# Shaping a minibinder for a Leptospira DUF3703 protein

The target is a DUF3703 domain-containing protein from Leptospira.

Target sequence: MNKLLKSAFDAEMQIAKNLFNTADFKMCFHHLERAHILGQRNAIPHTVNHWWMLKVGLKLHDSHEVRGQLLRILVAGIGSIFGRVPIGNTGGANIGIMQTMPIPPDLQEIFIRLNR

Starting binder: SPSPEFIDAVVRIALLAMIASFMFYLKEKGNKKFYDKAEKLKKKLEAGMPVEDAFEEFARIWNEFEEDEERKNQ

Computed backbone of the complex, before any changes:
């Protein structure tokens, strides 16, 4: 993972972990979604991100999210290894597993700097 | 709703598979340093290491591996 991308991913994950520890699961999941956009091209970060989404689903007693995250944990490495990841996907169970989505402008600036 | 035991089993299987795949890659590349680290983790996980602890350790091993690879490409 590129240093700039890794730094952004780690920052979002740390914010999410802090929010998880204060039981702000809605905002926790929001930052996990941002981390998913950043980390989904790399097998291990991608799977770790889904592990935290599973933990949120368990805390919220959201069986749909739990089942969705179990599936995503099993397949996350495959998508990353083959380089076939859906750009902008936020990773939640209510979004298609291969659904592309608009990248938030602040995250898009990171991707622009990586490609220049 | 899936039981806690089923969830643990699914996540444990996925994590073991990822570690084994990484070990195969590292052996093919001759990277003994990270192969040995990954193998130690795999053994701890097989011995009943909590999945949360295993994920944290695997993330650390992966981050160290990426840092080493970045240095080689400079």
């Amino acid at each position: 993972m590129n240093k700039l991308l890794k730094s952004a991913f780690d920052a979002e994950m740390q914010i999410a972990k802090n929010l998880f520890n204060t039981a702000d699961f809605k905002m926790c999941f929001h930052h996990l979604e941002r981390a998913h956009i950043l980390g989904q091209r790399n097998a291990i970060p991608h799977t770790v991100n889904h592990w935290w989404m599973l933990k949120v689903g368990l805390k919220l007693h959201d069986s749909h999210e739990v089942r969705g995250q179990l599936l995503r944990i099993l397949v996350a490495g495959i998508g990353s290894i083959f380089g076939r990841v859906p750009i902008g996907n936020t990773g939640g169970a209510n979004i298609g597993i291969m659904q592309t989505m608009p990248i938030p402008p602040d995250l898009q600036e990171i991707f622009i700097r990586l490609n220049r | 709703s899936p039981s806690p035991e089923f969830i643990d089993a699914v996540v444990r299987i996925a994590l073991l598979a990822m570690i084994a795949s990484f070990m195969f890659y590292l052996k093919e590349k001759g990277n003994k340093k990270f192969y040995d680290k990954a193998e130690k983790l795999k053994k701890k996980l097989e011995a009943g290491m909590p999945v949360e602890d295993a994920f944290e350790e695997f993330a650390r091993i992966w981050n160290e591996f990426e840092e080493d690879e970045e240095r080689k490409n400079q």

All structures and binding effects here are computed predictions, and it would take experiments to confirm them.

## The helix faces

Problem 1. What happens when the binder's third helix takes two changes, phenylalanine 55 to leucine and alanine 59 to glutamine?

Solution. Predicted binding is essentially unchanged, so the starting design remains the reference, the best design so far. Neither version can be placed reliably on the target, which leaves no contacts to compare.

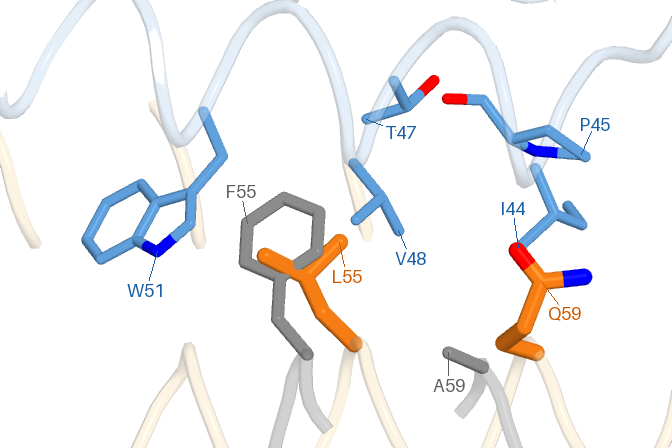
Phenylalanine 55 to leucine and alanine 59 to glutamine, with old side chains in gray, new ones in orange, and target Ile44, Pro45, Thr47, Val48 and Trp51 in blue. Dashes in these pictures mark polar contacts in a single prediction; some don't hold up in repeat predictions, and the text doesn't count them.

Problem 2. How does the binder fare with methionine 18 to leucine, in its first helix?

Solution. It scores far above the start and becomes the reference. A well-defined complex now appears, with binder Leu18 nestled against target Ala43, Ile44 and Thr47. Both side chains are hydrophobic, but leucine is branched and less flexible, and may fit this patch with less loss of freedom.

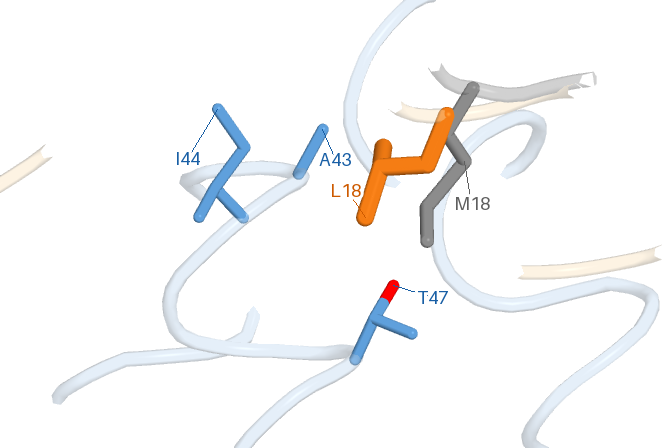
Methionine 18 to leucine, beside target Ala43, Ile44 and Thr47.

Problem 3. What comes of pairing alanine 20 to leucine in the first helix with phenylalanine 55 to proline in the third?

Solution. Predicted binding is much weaker. In the reference, binder Phe55 rests on target Thr47, Val48 and Trp51, while Ala20 has no consistent partner. The variant has no dependable placement. Proline removes the aromatic ring and tends to break helices, making it the likelier cause, though this trial cannot separate the changes.

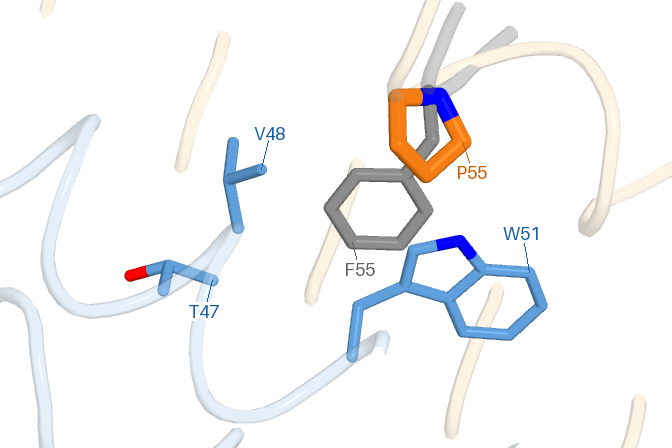
Phenylalanine 55 to proline, overlaid on the reference pose near target Thr47, Val48 and Trp51.

## The two ends of the interface

Problem 4. Early in the binder's first helix, what does phenylalanine 6 to tyrosine do?

Solution. The variant scores far below the reference. Either ring only grazes target Leu70, so the contacts do not explain the drop. The added hydroxyl may be poorly accommodated in nonpolar surroundings.

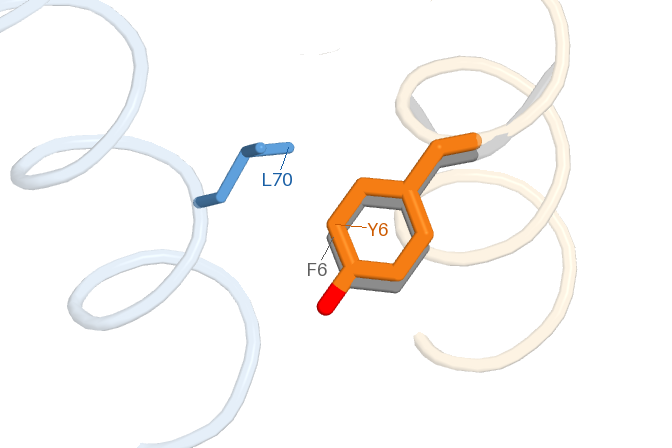
Phenylalanine 6 to tyrosine, next to target Leu70.

Problem 5. What about glutamate 66 to tryptophan, late in the binder's third helix?

Solution. This is expected to hurt badly. Binder Glu66 hydrogen bonds to the backbone of target Met1 and lies against target Lys6, whereas with tryptophan the binder's position becomes uncertain. A bulky, neutral ring probably cannot stand in for a carboxylate at this positively charged end of the target.

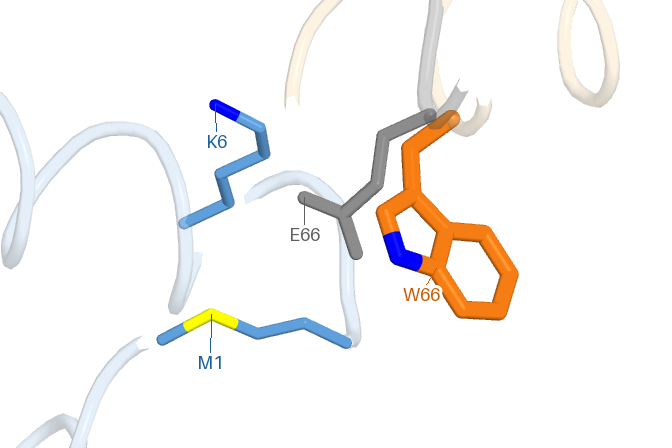
Glutamate 66 to tryptophan, overlaid on the reference pose near target Met1 and Lys6.

Problem 6. How does phenylalanine 6 to tryptophan compare with the reference?

Solution. It underperforms by a wide margin in silico. The light touch of binder Phe6 on target Leu70 gives way to a complex with no clear arrangement. Since tyrosine also fares poorly, the position seems to prefer a smaller, wholly nonpolar ring.

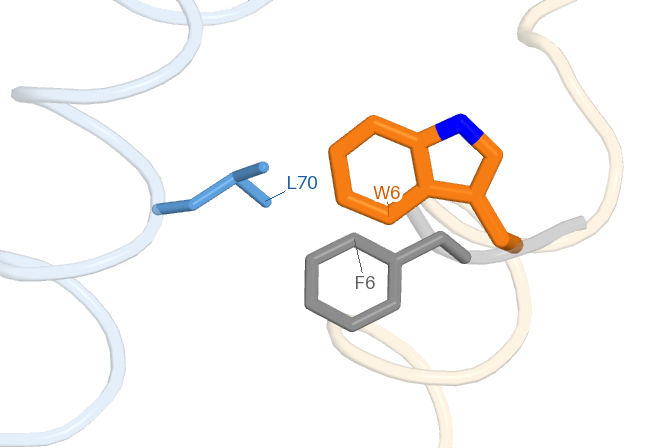
Phenylalanine 6 to tryptophan, next to target Leu70.

## Around the target's Ile44

Problem 7. What follows from tryptophan 62 to methionine in the binder's third helix?

Solution. Predicted binding is reduced. Binder Trp62 covers target Ile44 and Pro45, but methionine reaches only Ile44. Elsewhere, binder Phe22 loses target Ile44, and binder Glu66 stops packing against target Lys6. Aromatic rings often stack well on proline, and a ring here may also steady the neighboring contacts.

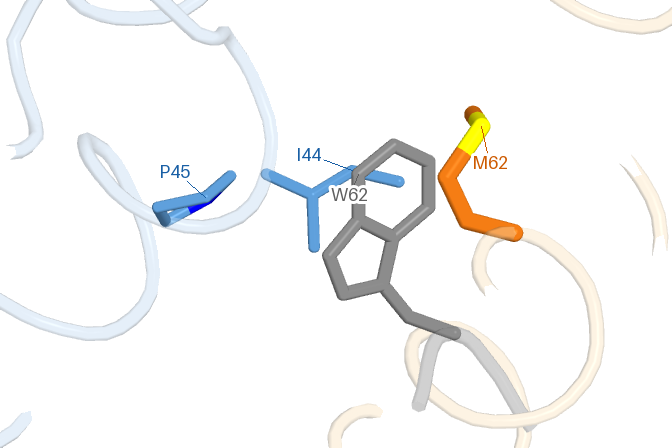
Tryptophan 62 to methionine, with target Ile44 and Pro45.

Problem 8. How does the binder respond to phenylalanine 22 to isoleucine in the first helix, together with glutamate 66 to aspartate?

Solution. It scores far below the reference and finds no settled position. Before the changes, binder Phe22 meets target Ile44, and binder Glu66 reaches target Met1 and Lys6. Isoleucine stays hydrophobic and aspartate stays negative, but both are shorter, so lost reach at either site could be responsible.

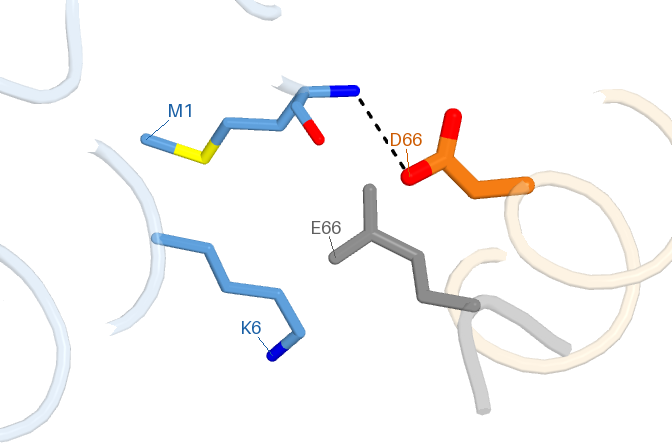
Glutamate 66 to aspartate, with target Met1 and Lys6.

Problem 9. What if the first helix carries both valine 10 to phenylalanine and leucine 18 to isoleucine?

Solution. Predicted binding is far weaker. Binder residue 10 still touches target Leu70 and Leu74, while residue 18 keeps target Thr47 but trades Ala43 and Ile44 for Gly77. Binder Ala14, Phe22 and Glu66 also lose their packing against target Ile73, Ile44 and Lys6, respectively. The helix may have shifted, through either the bulk of phenylalanine or the branching of isoleucine near the backbone.

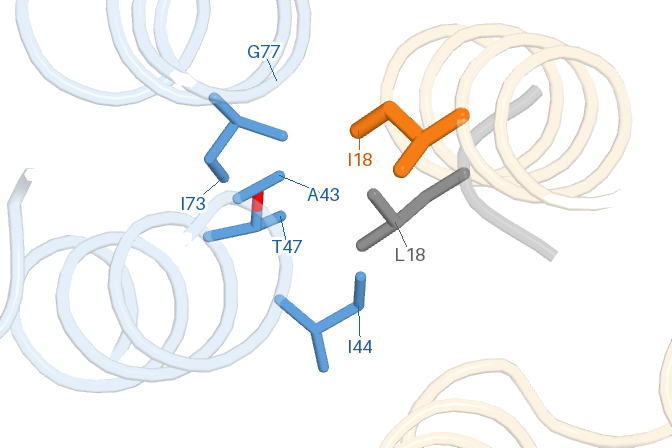
Leucine 18 to isoleucine, among target Ala43, Ile44, Thr47, Ile73 and Gly77.

## Charge across the interface

Problem 10. What is the effect of glutamate 52 to isoleucine in the binder's third helix?

Solution. Predicted binding is sharply reduced. Binder Glu52 leans on target Trp51 and forms a salt bridge with target Lys55. Isoleucine cannot pair with that lysine, which may be why the variant has no convincing fit to the target.

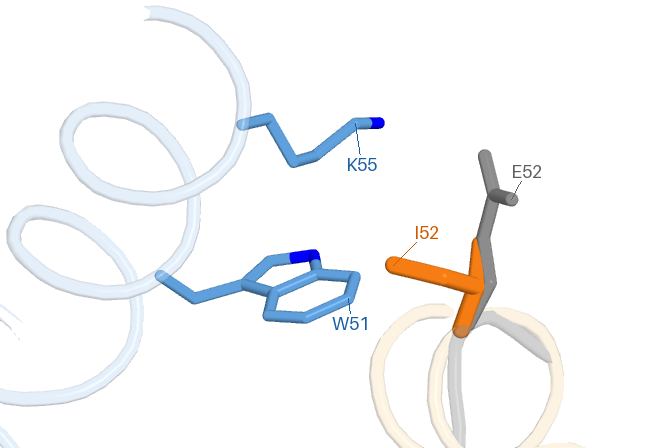
Glutamate 52 to isoleucine, overlaid on the reference pose near target Trp51 and Lys55.

Problem 11. Where does a binder with phenylalanine 22 to arginine and phenylalanine 55 to aspartate land?

Solution. It scores far below the reference. The two original rings cover target Ile44, Thr47, Val48 and Trp51 between them, and the charged version cannot be reliably positioned. Burying charges against this largely nonpolar surface is probably costly, although each change's share is unknown.

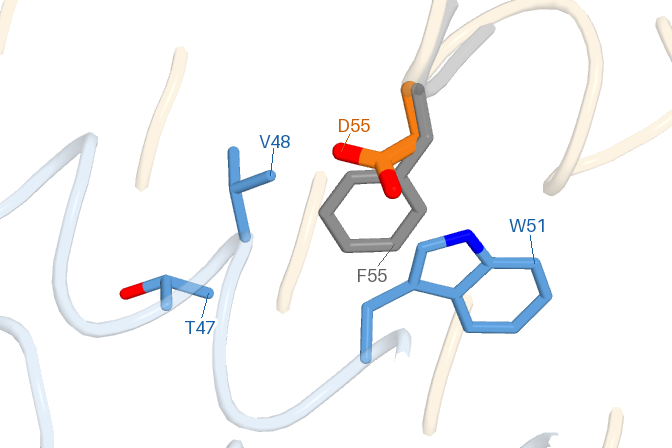
Phenylalanine 55 to aspartate, overlaid on the reference pose near target Thr47, Val48 and Trp51.

Problem 12. Near the end of the binder's third helix, what does glutamate 70 to lysine do?

Solution. The change is expected to hurt a great deal. Binder Glu70 lies along target Lys3 and makes a salt bridge with it. With the charge reversed, no clear complex emerges, plausibly because the two lysines repel each other.

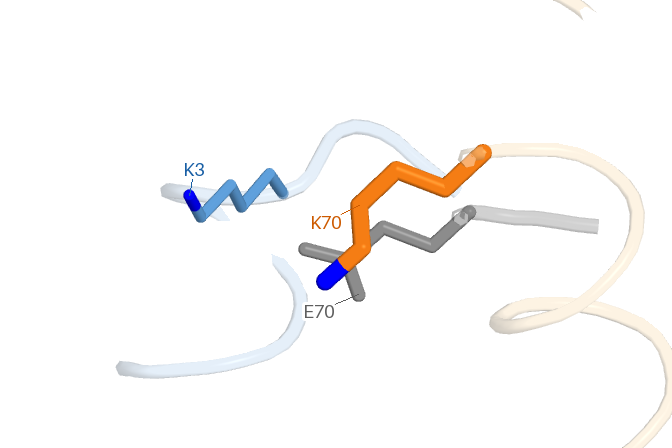
Glutamate 70 to lysine, beside target Lys3.

## The hydrophobic center

Problem 13. How does alanine 14 to methionine, midway along the binder's first helix, turn out?

Solution. It underperforms heavily in silico. The methyl group of binder Ala14 tucks against target Ile73 and Leu74, while the methionine variant's placement is uncertain. Contact through so short a side chain suggests that the helices sit too close for a long one.

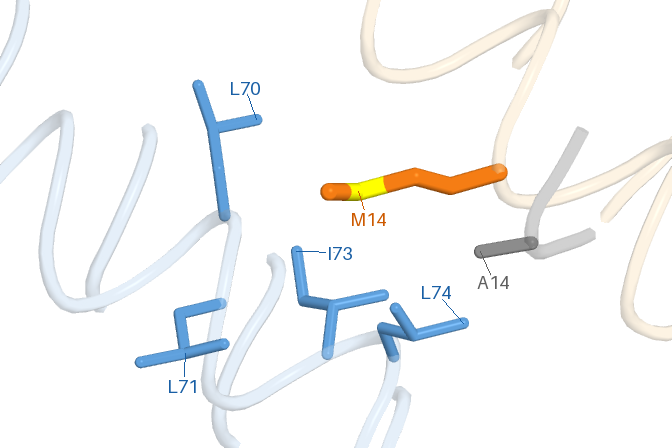
Alanine 14 to methionine, among target Leu70, Leu71, Ile73 and Leu74.

Problem 14. What results from combining phenylalanine 55 to leucine with tryptophan 62 to tyrosine?

Solution. Predicted binding is weaker. Binder Leu55 keeps target Trp51 but gives up Thr47 and Val48, whereas binder Tyr62 retains target Ile44 and Pro45. Binder Phe22 also loses target Ile44, and the packing of binder Glu66 moves from target Lys6 to Met1. Thinner coverage at position 55 is a plausible cause.

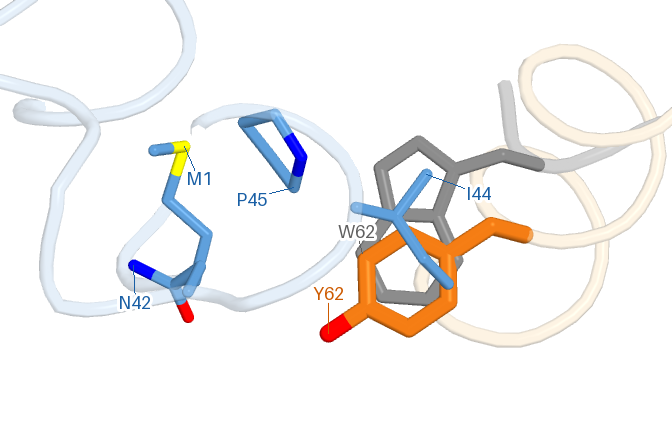
Tryptophan 62 to tyrosine, with target Met1, Asn42, Ile44 and Pro45.

Problem 15. What does tryptophan 62 to tyrosine do alone?

Solution. Predicted binding is greatly improved, and this variant, carrying Leu18 and Tyr62, becomes the reference. Both rings sit on target Ile44 and Pro45, so the contacts leave the gain unexplained, though the smaller ring may fit more comfortably. The previous trial differs only by having Leu55, which isolates that change as harmful to predicted binding alongside Tyr62.

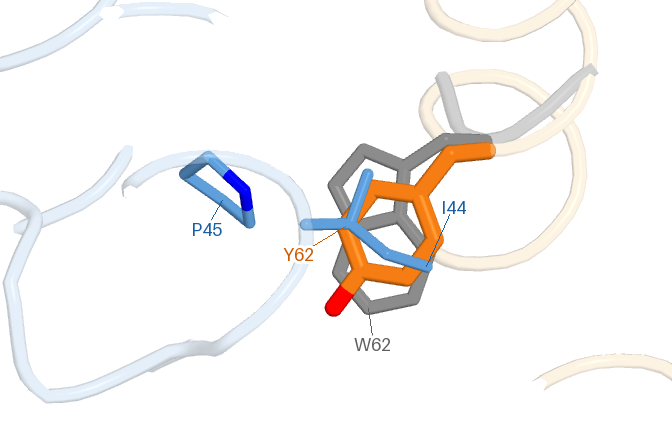
Tryptophan 62 to tyrosine, beside target Ile44 and Pro45.

Problem 16. How does the binder fare with phenylalanine 55 to arginine?

Solution. It scores far below the reference. Binder Phe55 spans target Thr47, Val48 and Trp51, but arginine yields no trustworthy arrangement. Its charged tip probably suits this patch poorly. Taken with the leucine result, this suggests a need for both breadth and hydrophobicity.

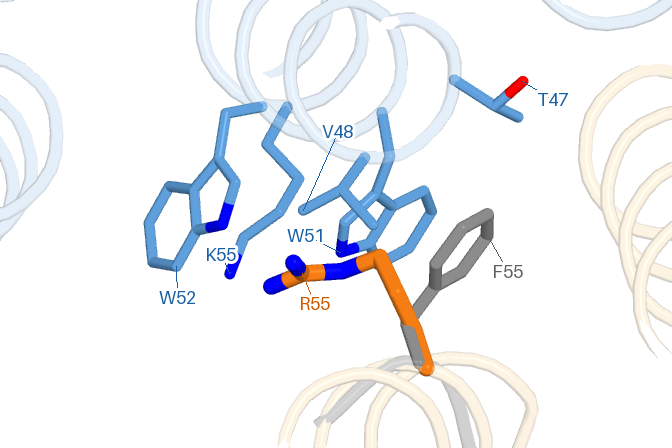
Phenylalanine 55 to arginine, overlaid on the reference pose near target Thr47, Val48, Trp51, Trp52 and Lys55.

Problem 17. What happens with tyrosine 25 to glutamine in the first helix and phenylalanine 58 to leucine in the third?

Solution. The variant outperforms the reference in silico, and both changes are kept. Binder Tyr25 has no lasting contact, while glutamine just brushes target Ile81. Binder Leu58 meets target Ile44, as phenylalanine does, and binder Glu66 loses a salt bridge to target Lys6. These contacts offer no clear reason for the gain, and neither change can be credited alone.

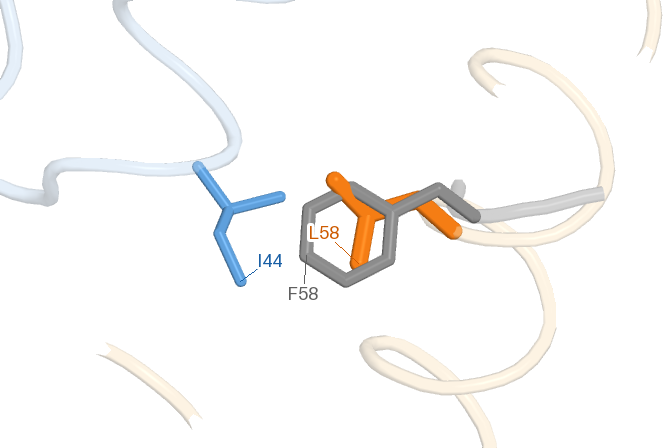
Phenylalanine 58 to leucine, next to target Ile44.

## The whole interface

The best design overall carries methionine 18 to leucine, tyrosine 25 to glutamine, phenylalanine 58 to leucine and tryptophan 62 to tyrosine. Its predicted binding is far stronger than the start's, with a well-defined modelled interface.

Best design: SPSPEFIDAVVRIALLALIASFMFQLKEKGNKKFYDKAEKLKKKLEAGMPVEDAFEELARIYNEFEEDEERKNQ

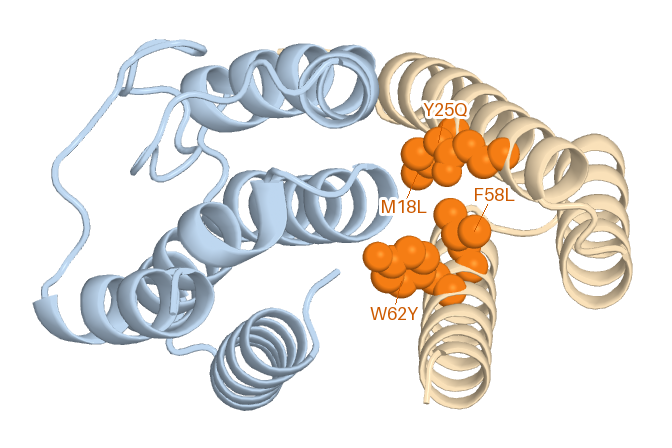
The whole complex, with the target in pale blue, the binder in pale orange and side chains that differ from the start as orange spheres.

The predictions favor a closely fitted hydrophobic center. On the binder's first helix, that means Phe6, Ile7, Val10 and a small Ala14 along target Val66, Leu70, Ile73 and Leu74, followed by Leu18 and Phe22 around target Ile44. On the third helix, they favor phenylalanine at 55 across target Thr47, Val48 and Trp51, and an aromatic ring at 62 over target Ile44 and Pro45, with tyrosine the best of those tried. Leucine is enough at 58, at least alongside Gln25.

Around that center, they favor glutamates at binder positions 52, 66 and 70, facing target Lys55, Lys6 and Lys3, respectively. They argue against removing or reversing those charges, enlarging Phe6 or Ala14, returning to methionine at 18, or replacing Phe55 with a smaller, charged or helix-breaking residue.